Q: How does a binder cover a greasy helical patch while also satisfying the charged and polar groups around it? That is the problem posed by this site on a DUF7793 domain-containing protein from Sandaracinus amylolyticus.

The target sequence is: MSLEPDVTRWALLGSTSNAHFYEIEPRVIAIVPHERSIDDERTARESVELQHAHWRARGARGGAIVFMDRLVDQRPGARKVYTSVPDPALITCFALVGGTVFGRAAASVFLGLTRPSAPTRVFATYESALEWVRSVNG

The starting design, a 69-residue minibinder, is: NKKKKIKELEKRIEKALKRIEELAEELEKAEKSPNPDPETIKEIKKKMEEASKLVWALFRKMYKVLDEQ

The two are predicted to dock like this:
């Protein structure tokens, strides 16, 4: 079973130091961390700022699907950013995808230790995450 | 072999995940108490941080096993 999302169908929106960002559809983006990367305060801030810039440029609100299997650590500073910096006028939700039990555990750790400012849920599959993000977006 | 090592790590991470879910439930109850005790909340968060470090260590160990010849 492949742990890699198939990004060839998505337009690249940009990159931070630890992830590529793609447009899945007008109100849904994919966040694809670099293989075995670390998420810390700096990378989390870069990520939220890129998402905010994207939604401001479009005059819209949207959600993000994050592929958690690709991370190998997430530092407390990252959780602090996700608790306080996301702007609900711009970001509707975070869907955390773990295709392996490791990725789901990482997502659950994040959710349990963080009170994210946007609605956040954990999914085993991209398809279920996409369905949920669409429902949140209305 | 790699498959056996990965399955053993999966069992350990599932156990750690259950521990974190229990601590998250404790934290929610402590935070929603009519008179929240900051020291109790701090202790639960400390335990959750320790469990989190274990989860990430197991995740990194999984990748180390995948890199073996």
């Amino acid at each position: 079973m492949s742990l890699e999302p198939d990004v060839t169908r998505w337009a690249l929106l940009g990159s931070t130091s630890n992830a590529h960002f793609y447009e899945i559809e007008p109100r849904v983006i994919a966040i694809v961390p670099h293989e075995r990367s670390i998420d810390d305060e700096r990378t989390a801030r870069e990520s939220v700022e890129l998402q905010h810039a994207h939604w401001r440029a479009r005059g819209a609100r949207g959600g993000a699907i994050v592929f958690m299997d690709r991370l190998v650590d997430q530092r407390p500073g990252a959780r602090k950013v996700y608790t306080s910096v996301p702007d609900p006028a711009l970001i509707t939700c975070f869907a955390l995808v773990g295709g392996t039990v490791f990725g789901r555990a990482a997502a659950s750790v994040f959710l349990g230790l963080t009170r994210p400012s946007a609605p956040t849920r954990v999914f085993a599959t991209y398809e279920s995450a996409l369905e949920w993000v669409r429902s949140v977006n209305g | 072999n790699k498959k056996k090592k990965i399955k053993e790590l999966e069992k350990r991470i599932e156990k750690a995940l259950k521990r974190i879910e229990e601590l998250a439930e404790e934290l929610e109850k402590a935070e929603k108490s009519p008179n929240p005790d900051p020291e109790t909340i701090k202790e639960i968060k400390k335990k959750m941080e320790e469990a989190s470090k274990l989860v990430w260590a197991l995740f990194r160990k999984m990748y180390k096993v995948l890199d073996e010849q």

A: It lays two helices across the target's V101, F102, A105, A106, V109 and L113, and reaches V72 in a nearby loop. Around these sit the target's R36, D73, R79, R104 and R115. Every structure and binding change here comes from computation on predicted interfaces, and none is measured.

Q: Taking that as the working design, what do the binder swaps F59→L and M62→W do?

A: In helix 2, F59 touches target D69, F102, G103 and A106, and M62 also meets F102. The mutant is a poorer predicted binder and is dropped. It has no reliable modelled placement, so disturbed packing around target F102 is only a guess.

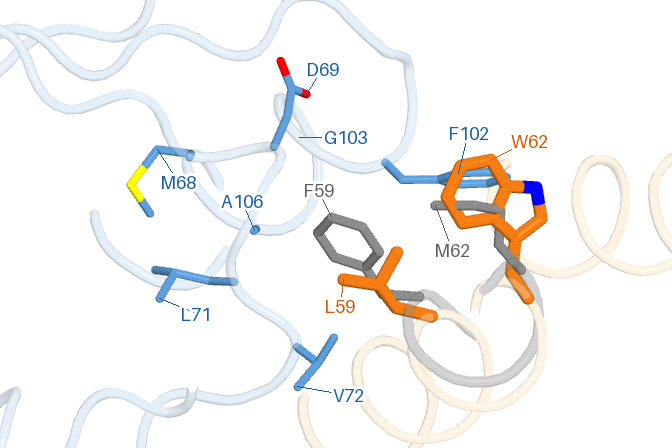
F59→L and M62→W near target D69, F102 and A106, with old side chains gray, new ones orange and target residues blue. Each close-up shows one of several predicted models, with close polar atoms joined by dashes; the text counts only contacts that most of the models share.

Q: What about L17→I, W56→F and F59→I?

A: L17, in helix 1, rests on target A105. W56 covers target residues L71 through Q74 and A106, with F59 beside target F102. The modelled interface improves, and this becomes the working design. I17 adds target R104, F56 trades target L71 for V109, and I59 meets target V72 and F102. Binder E14 gains a salt bridge to R104, while binder L9, E10 and I13 leave F102 and Y63 reaches it. Smaller side chains may let the helices settle differently, though no swap can be credited alone.

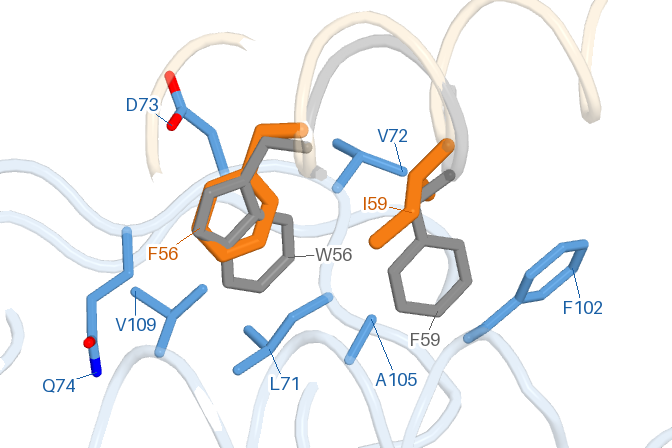
W56→F and F59→I beside target V72, F102 and V109.

Q: How do I13→L, E49→K and Y63→E fare?

A: I13 touches target V101, and E49 pairs with target R79. Y63 lies against target R36, V72 and F102 and hydrogen-bonds to the D69 backbone. The combination is expected to hurt badly, and no dependable pose emerges. Reversing one charge and putting another in place of a packed ring could both contribute.

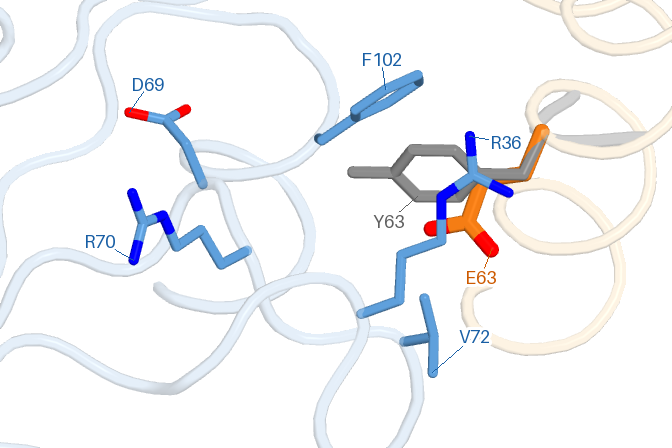
Y63→E overlaid on the earlier pose, with target R36, D69, V72 and F102.

Q: And I20→V with R60→K?

A: I20 sits on target V109, while R60 bonds to the target's V72 backbone and pairs with D73. The modelled interface deteriorates. V20 only grazes target S108 and V109. K60 keeps the salt bridge but loses the backbone bond and lies near the target's like-charged R75. These costs may outweigh new contacts from binder E21 and I59.

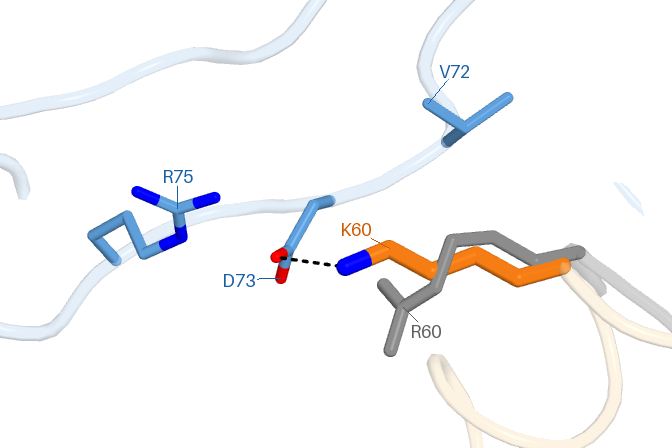
R60→K with target V72, D73 and R75.

Q: What happens with V55→L, I59→V and R60→F?

A: V55 contacts target A105 and V109, I59 contacts target V72 and F102, and R60 holds the target loop at V72 and D73. This is a much poorer predicted binder, with no trustworthy placement. Phenylalanine cannot supply arginine's polar bonds, but the two size changes may matter too.

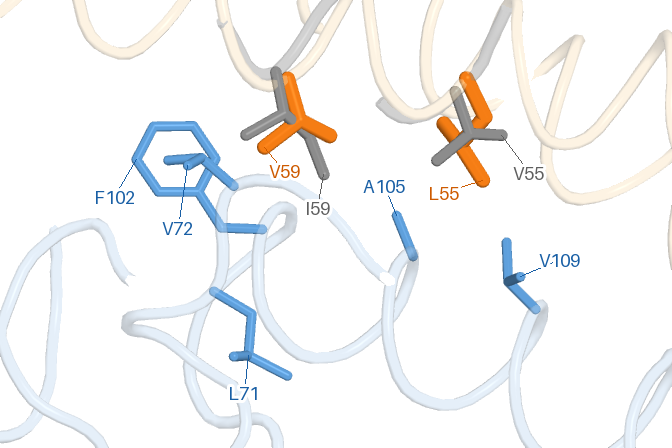
I59→V and V55→L overlaid on the earlier pose, with target V72, F102, A105 and V109.

Q: Suppose the swaps are I17→V, M48→R and F56→L.

A: I17 meets target R104 and A105, M48 covers target G112 and L113, and F56 spans from the target's V72 loop to A106 and V109. The modelled interface deteriorates sharply, leaving the new contacts uncertain. Plausibly, too much packing is removed while a charge lands on a nonpolar surface.

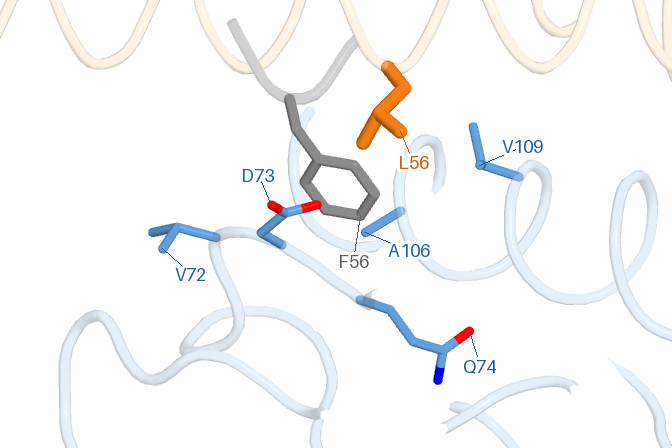
F56→L among target V72, D73, Q74, A106 and V109.

Q: What do E14→D and L27→F do?

A: E14 touches target V101 and pairs with R104, while L27 only brushes target R115. Predicted binding is about the same, so the working design stands. D14 keeps the salt bridge without the V101 contact, and F27 leans on R115. The changes may be minor, or may offset each other.

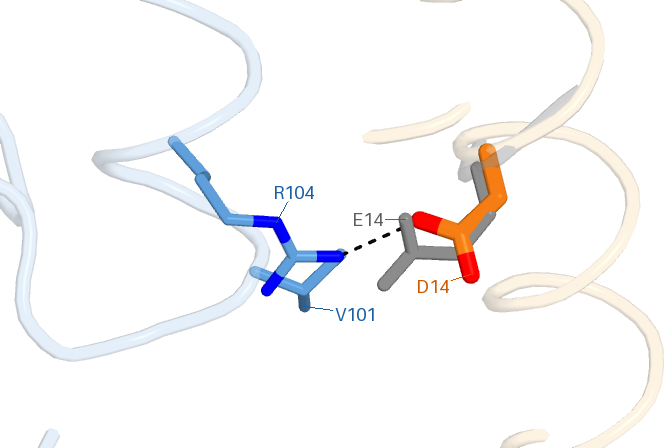
E14→D beside target V101 and R104.

Q: What comes of E49→R with D67→S?

A: Both are helix 2 acids in salt bridges, E49 with target R79 and D67 with target R36. These swaps are expected to hurt severely, and the mutant cannot be placed with confidence. Neither new side chain can form the old bridge, and R49 might repel target R79, but their separate effects are unknown.

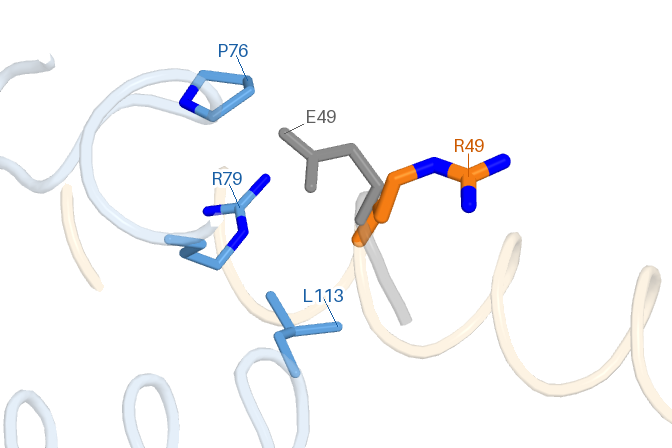
E49→R near target P76, R79 and L113.

Q: And E31→Q alone?

A: E31, late in helix 1, forms a salt bridge with target R115. The modelled interface holds roughly level, and the swap is not kept. Q31 hydrogen-bonds to the same arginine, suggesting that a neutral polar partner suffices here.

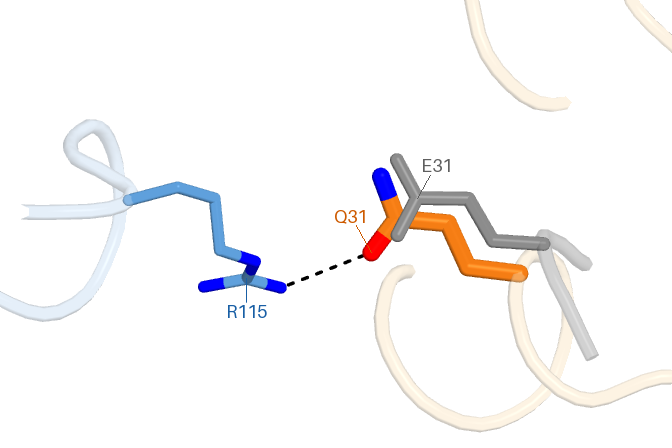
E31→Q beside target R115.

Q: What does Y63→E do by itself?

A: It removes the ring that lies on target R36, V72 and F102 and bonds to the D69 backbone. The result is a far poorer predicted binder, with no reliable pose. Although target R36 is positive, an acid probably suits the nonpolar V72 and F102 badly, and target D69 may repel it.

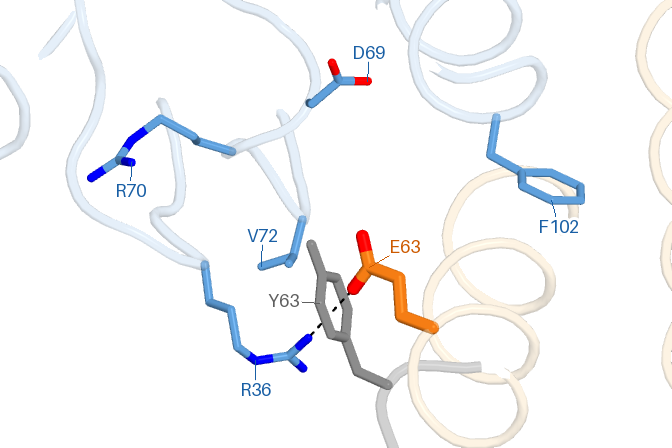
Y63→E with target R36, D69, V72 and F102.

Q: How about E14→M?

A: E14 has its contact with target V101 and its salt bridge to target R104. The swap is expected to hurt. M14 merely skims V101 and cannot pair with the arginine, though binder E49 picks up target P76. Since the mutant carrying D14 keeps the bridge and holds level, the negative charge seems to be what counts.

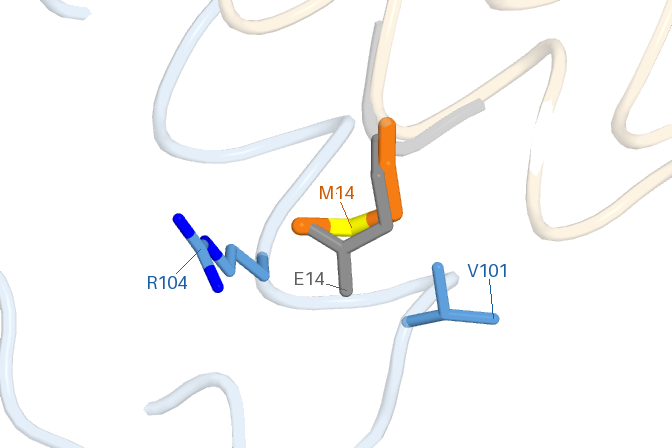
E14→M next to target V101 and R104.

Q: What if I20→Q, F56→W and Y63→A come together?

A: I20 and F56 both touch target V109, F56 also covers the target's V72 loop, and Y63 spans target R36, V72 and F102. The modelled interface deteriorates. Q20 still meets V109, but W56 exchanges it for target L71, and binder S52 loses it too. A63 hardly reaches R36 and V72. The missing tyrosine ring is a likely cost, though it is not isolated here.

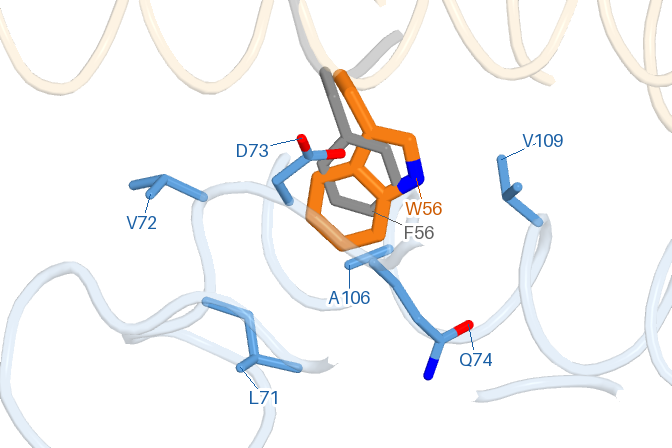
F56→W among target L71, V72, Q74, A106 and V109.

Q: And E31→D with Y63→I?

A: E31 pairs with target R115, and Y63 combines packing with its bond to the target's D69 backbone. This mutant is a poorer predicted binder. D31 keeps the salt bridge and I63 still touches target R36, V72 and F102, but the backbone bond is gone. Losing that bond or the flat ring may be responsible, and the shorter acid could play a part.

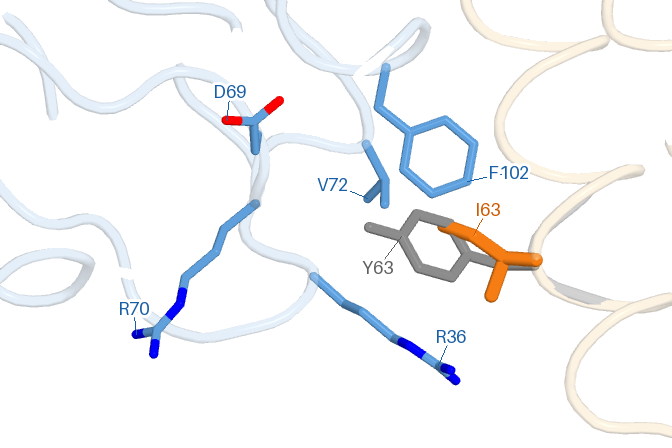
Y63→I with target R36, D69, V72 and F102.

Q: How do I20→N and M48→L fare?

A: I20 rests on target V109, and M48 on target G112 and L113. The modelled interface improves greatly, and both swaps enter the working design. N20 hydrogen-bonds to the target's S108 backbone, while L48 keeps only L113. Binder A24 now meets target G112, and I59 reaches target A105. A short amide may anchor helix 1 in a way that neither valine nor glutamine does, but the leucine could share the credit.

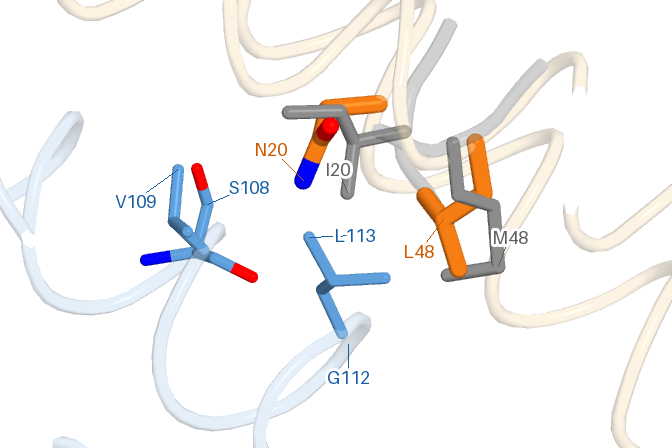
I20→N and M48→L along target S108, V109, G112 and L113.

Q: From there, what about L48→W, I59→F and Y63→L?

A: L48 touches target L113, I59 sits among target V72, F102 and A105, and Y63 lies on target R36, V72 and F102. A much poorer predicted binder results, and its placement is uncertain. Two larger rings may crowd the interface while the tyrosine's packing is lost.

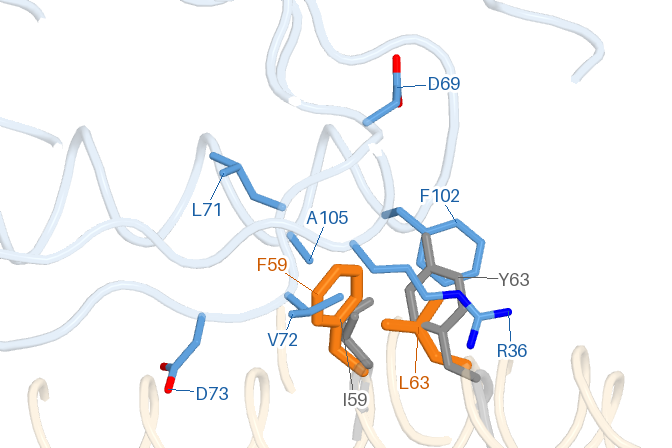
I59→F and Y63→L overlaid on the earlier pose, with target R36, V72, F102 and A105.

Q: Suppose the swaps are E31→F, I59→V and Y63→D.

A: E31 bridges to target R115, while I59 and Y63 share target V72 and F102. Together the swaps are expected to hurt greatly, and no dependable contacts can be read. An acid at 63 recalls Y63→E, but the lost salt bridge and the smaller residue at 59 could also contribute.

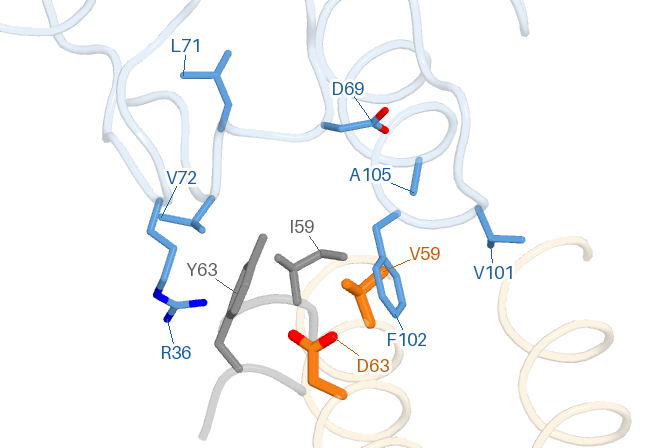
I59→V and Y63→D near target R36, D69, V72 and F102.

Q: What happens with M62→D and D67→M?

A: M62 leans on target F102, and D67 pairs with target R36. The modelled interface deteriorates steeply, with no convincing pose. The chemistry looks mismatched at both places, offering an acid to a nonpolar ring and a nonpolar chain to an arginine.

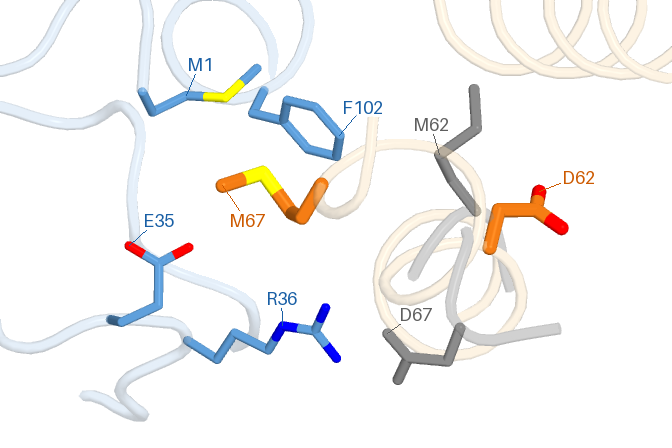
D67→M and M62→D overlaid on the earlier pose, with target E35, R36 and F102.

Q: And E21→D alone?

A: E21, in helix 1, only grazes target S108. The mutant is a better predicted binder and becomes the working design. D21 hydrogen-bonds to S108, binder N20 gains a further bond to that serine, and binder K45 no longer lies near the target's like-charged R115. The shorter acid probably holds its carboxylate at a more suitable distance from the serine.

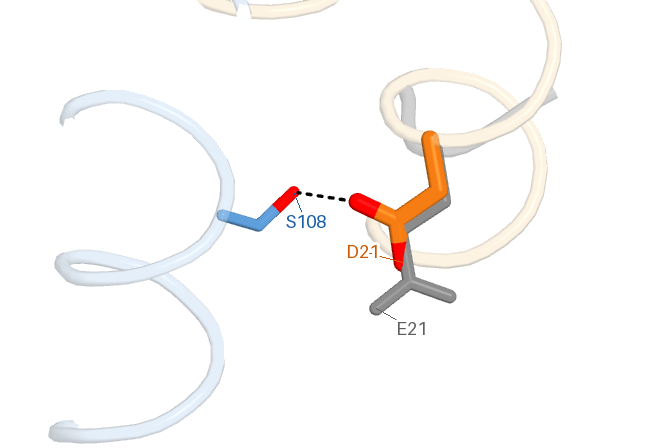
E21→D beside target S108.

Q: What does I17→T do?

A: I17 lies against target R104 and A105. This swap is expected to hurt a great deal. T17 keeps only A105, N20 loses its added bond to target S108, and I59 leaves target A105. New contacts from I13 to target F102 and from N20 to target V109 apparently do not compensate. Isoleucine's nonpolar bulk may set how helix 1 sits, and so support its neighbours' bonds.

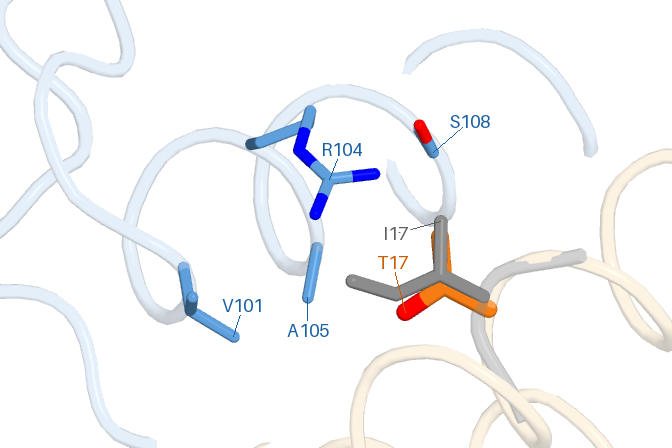
I17→T among target V101, R104, A105 and S108.

Q: Which design comes out best overall?

A: The one carrying L17→I, I20→N, E21→D, M48→L, W56→F and F59→I. It is a far better predicted binder than the start, and its interface is modelled with confidence.

Its sequence is: NKKKKIKELEKRIEKAIKRNDELAEELEKAEKSPNPDPETIKEIKKKLEEASKLVFALIRKMYKVLDEQ

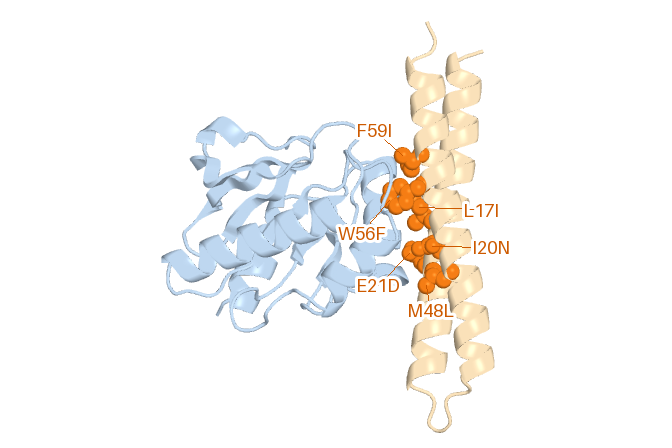
The whole final complex, with the target pale blue, the binder pale orange and side chains that differ from the start as orange spheres.

Q: So what does this target want from a binder?

A: The predictions favor a nonpolar core of well-matched size: binder I17 on target R104 and A105, L48 on target L113, and V55, F56, I59 and M62 across the target's V72, F102, A105 and V109. They also favor tyrosine at binder position 63, since every mutant replacing it fares worse.

Around that core they favor short polar side chains, binder N20 and D21, bonding to target S108. Binder E14 and D67 supply acids for target R104 and R36, and binder R60 holds the target's V72 backbone and D73. Facing target R115, binder position 31 can be an acid or a neutral amide.

The clearest things to avoid are an acid at 63, threonine at 17 and methionine in place of the acid at 14, each predicted to hurt alone. Charges at 48 or 62, a positive residue at 49 and the loss of arginine at 60 also look unfavorable, though that evidence comes only from combined swaps.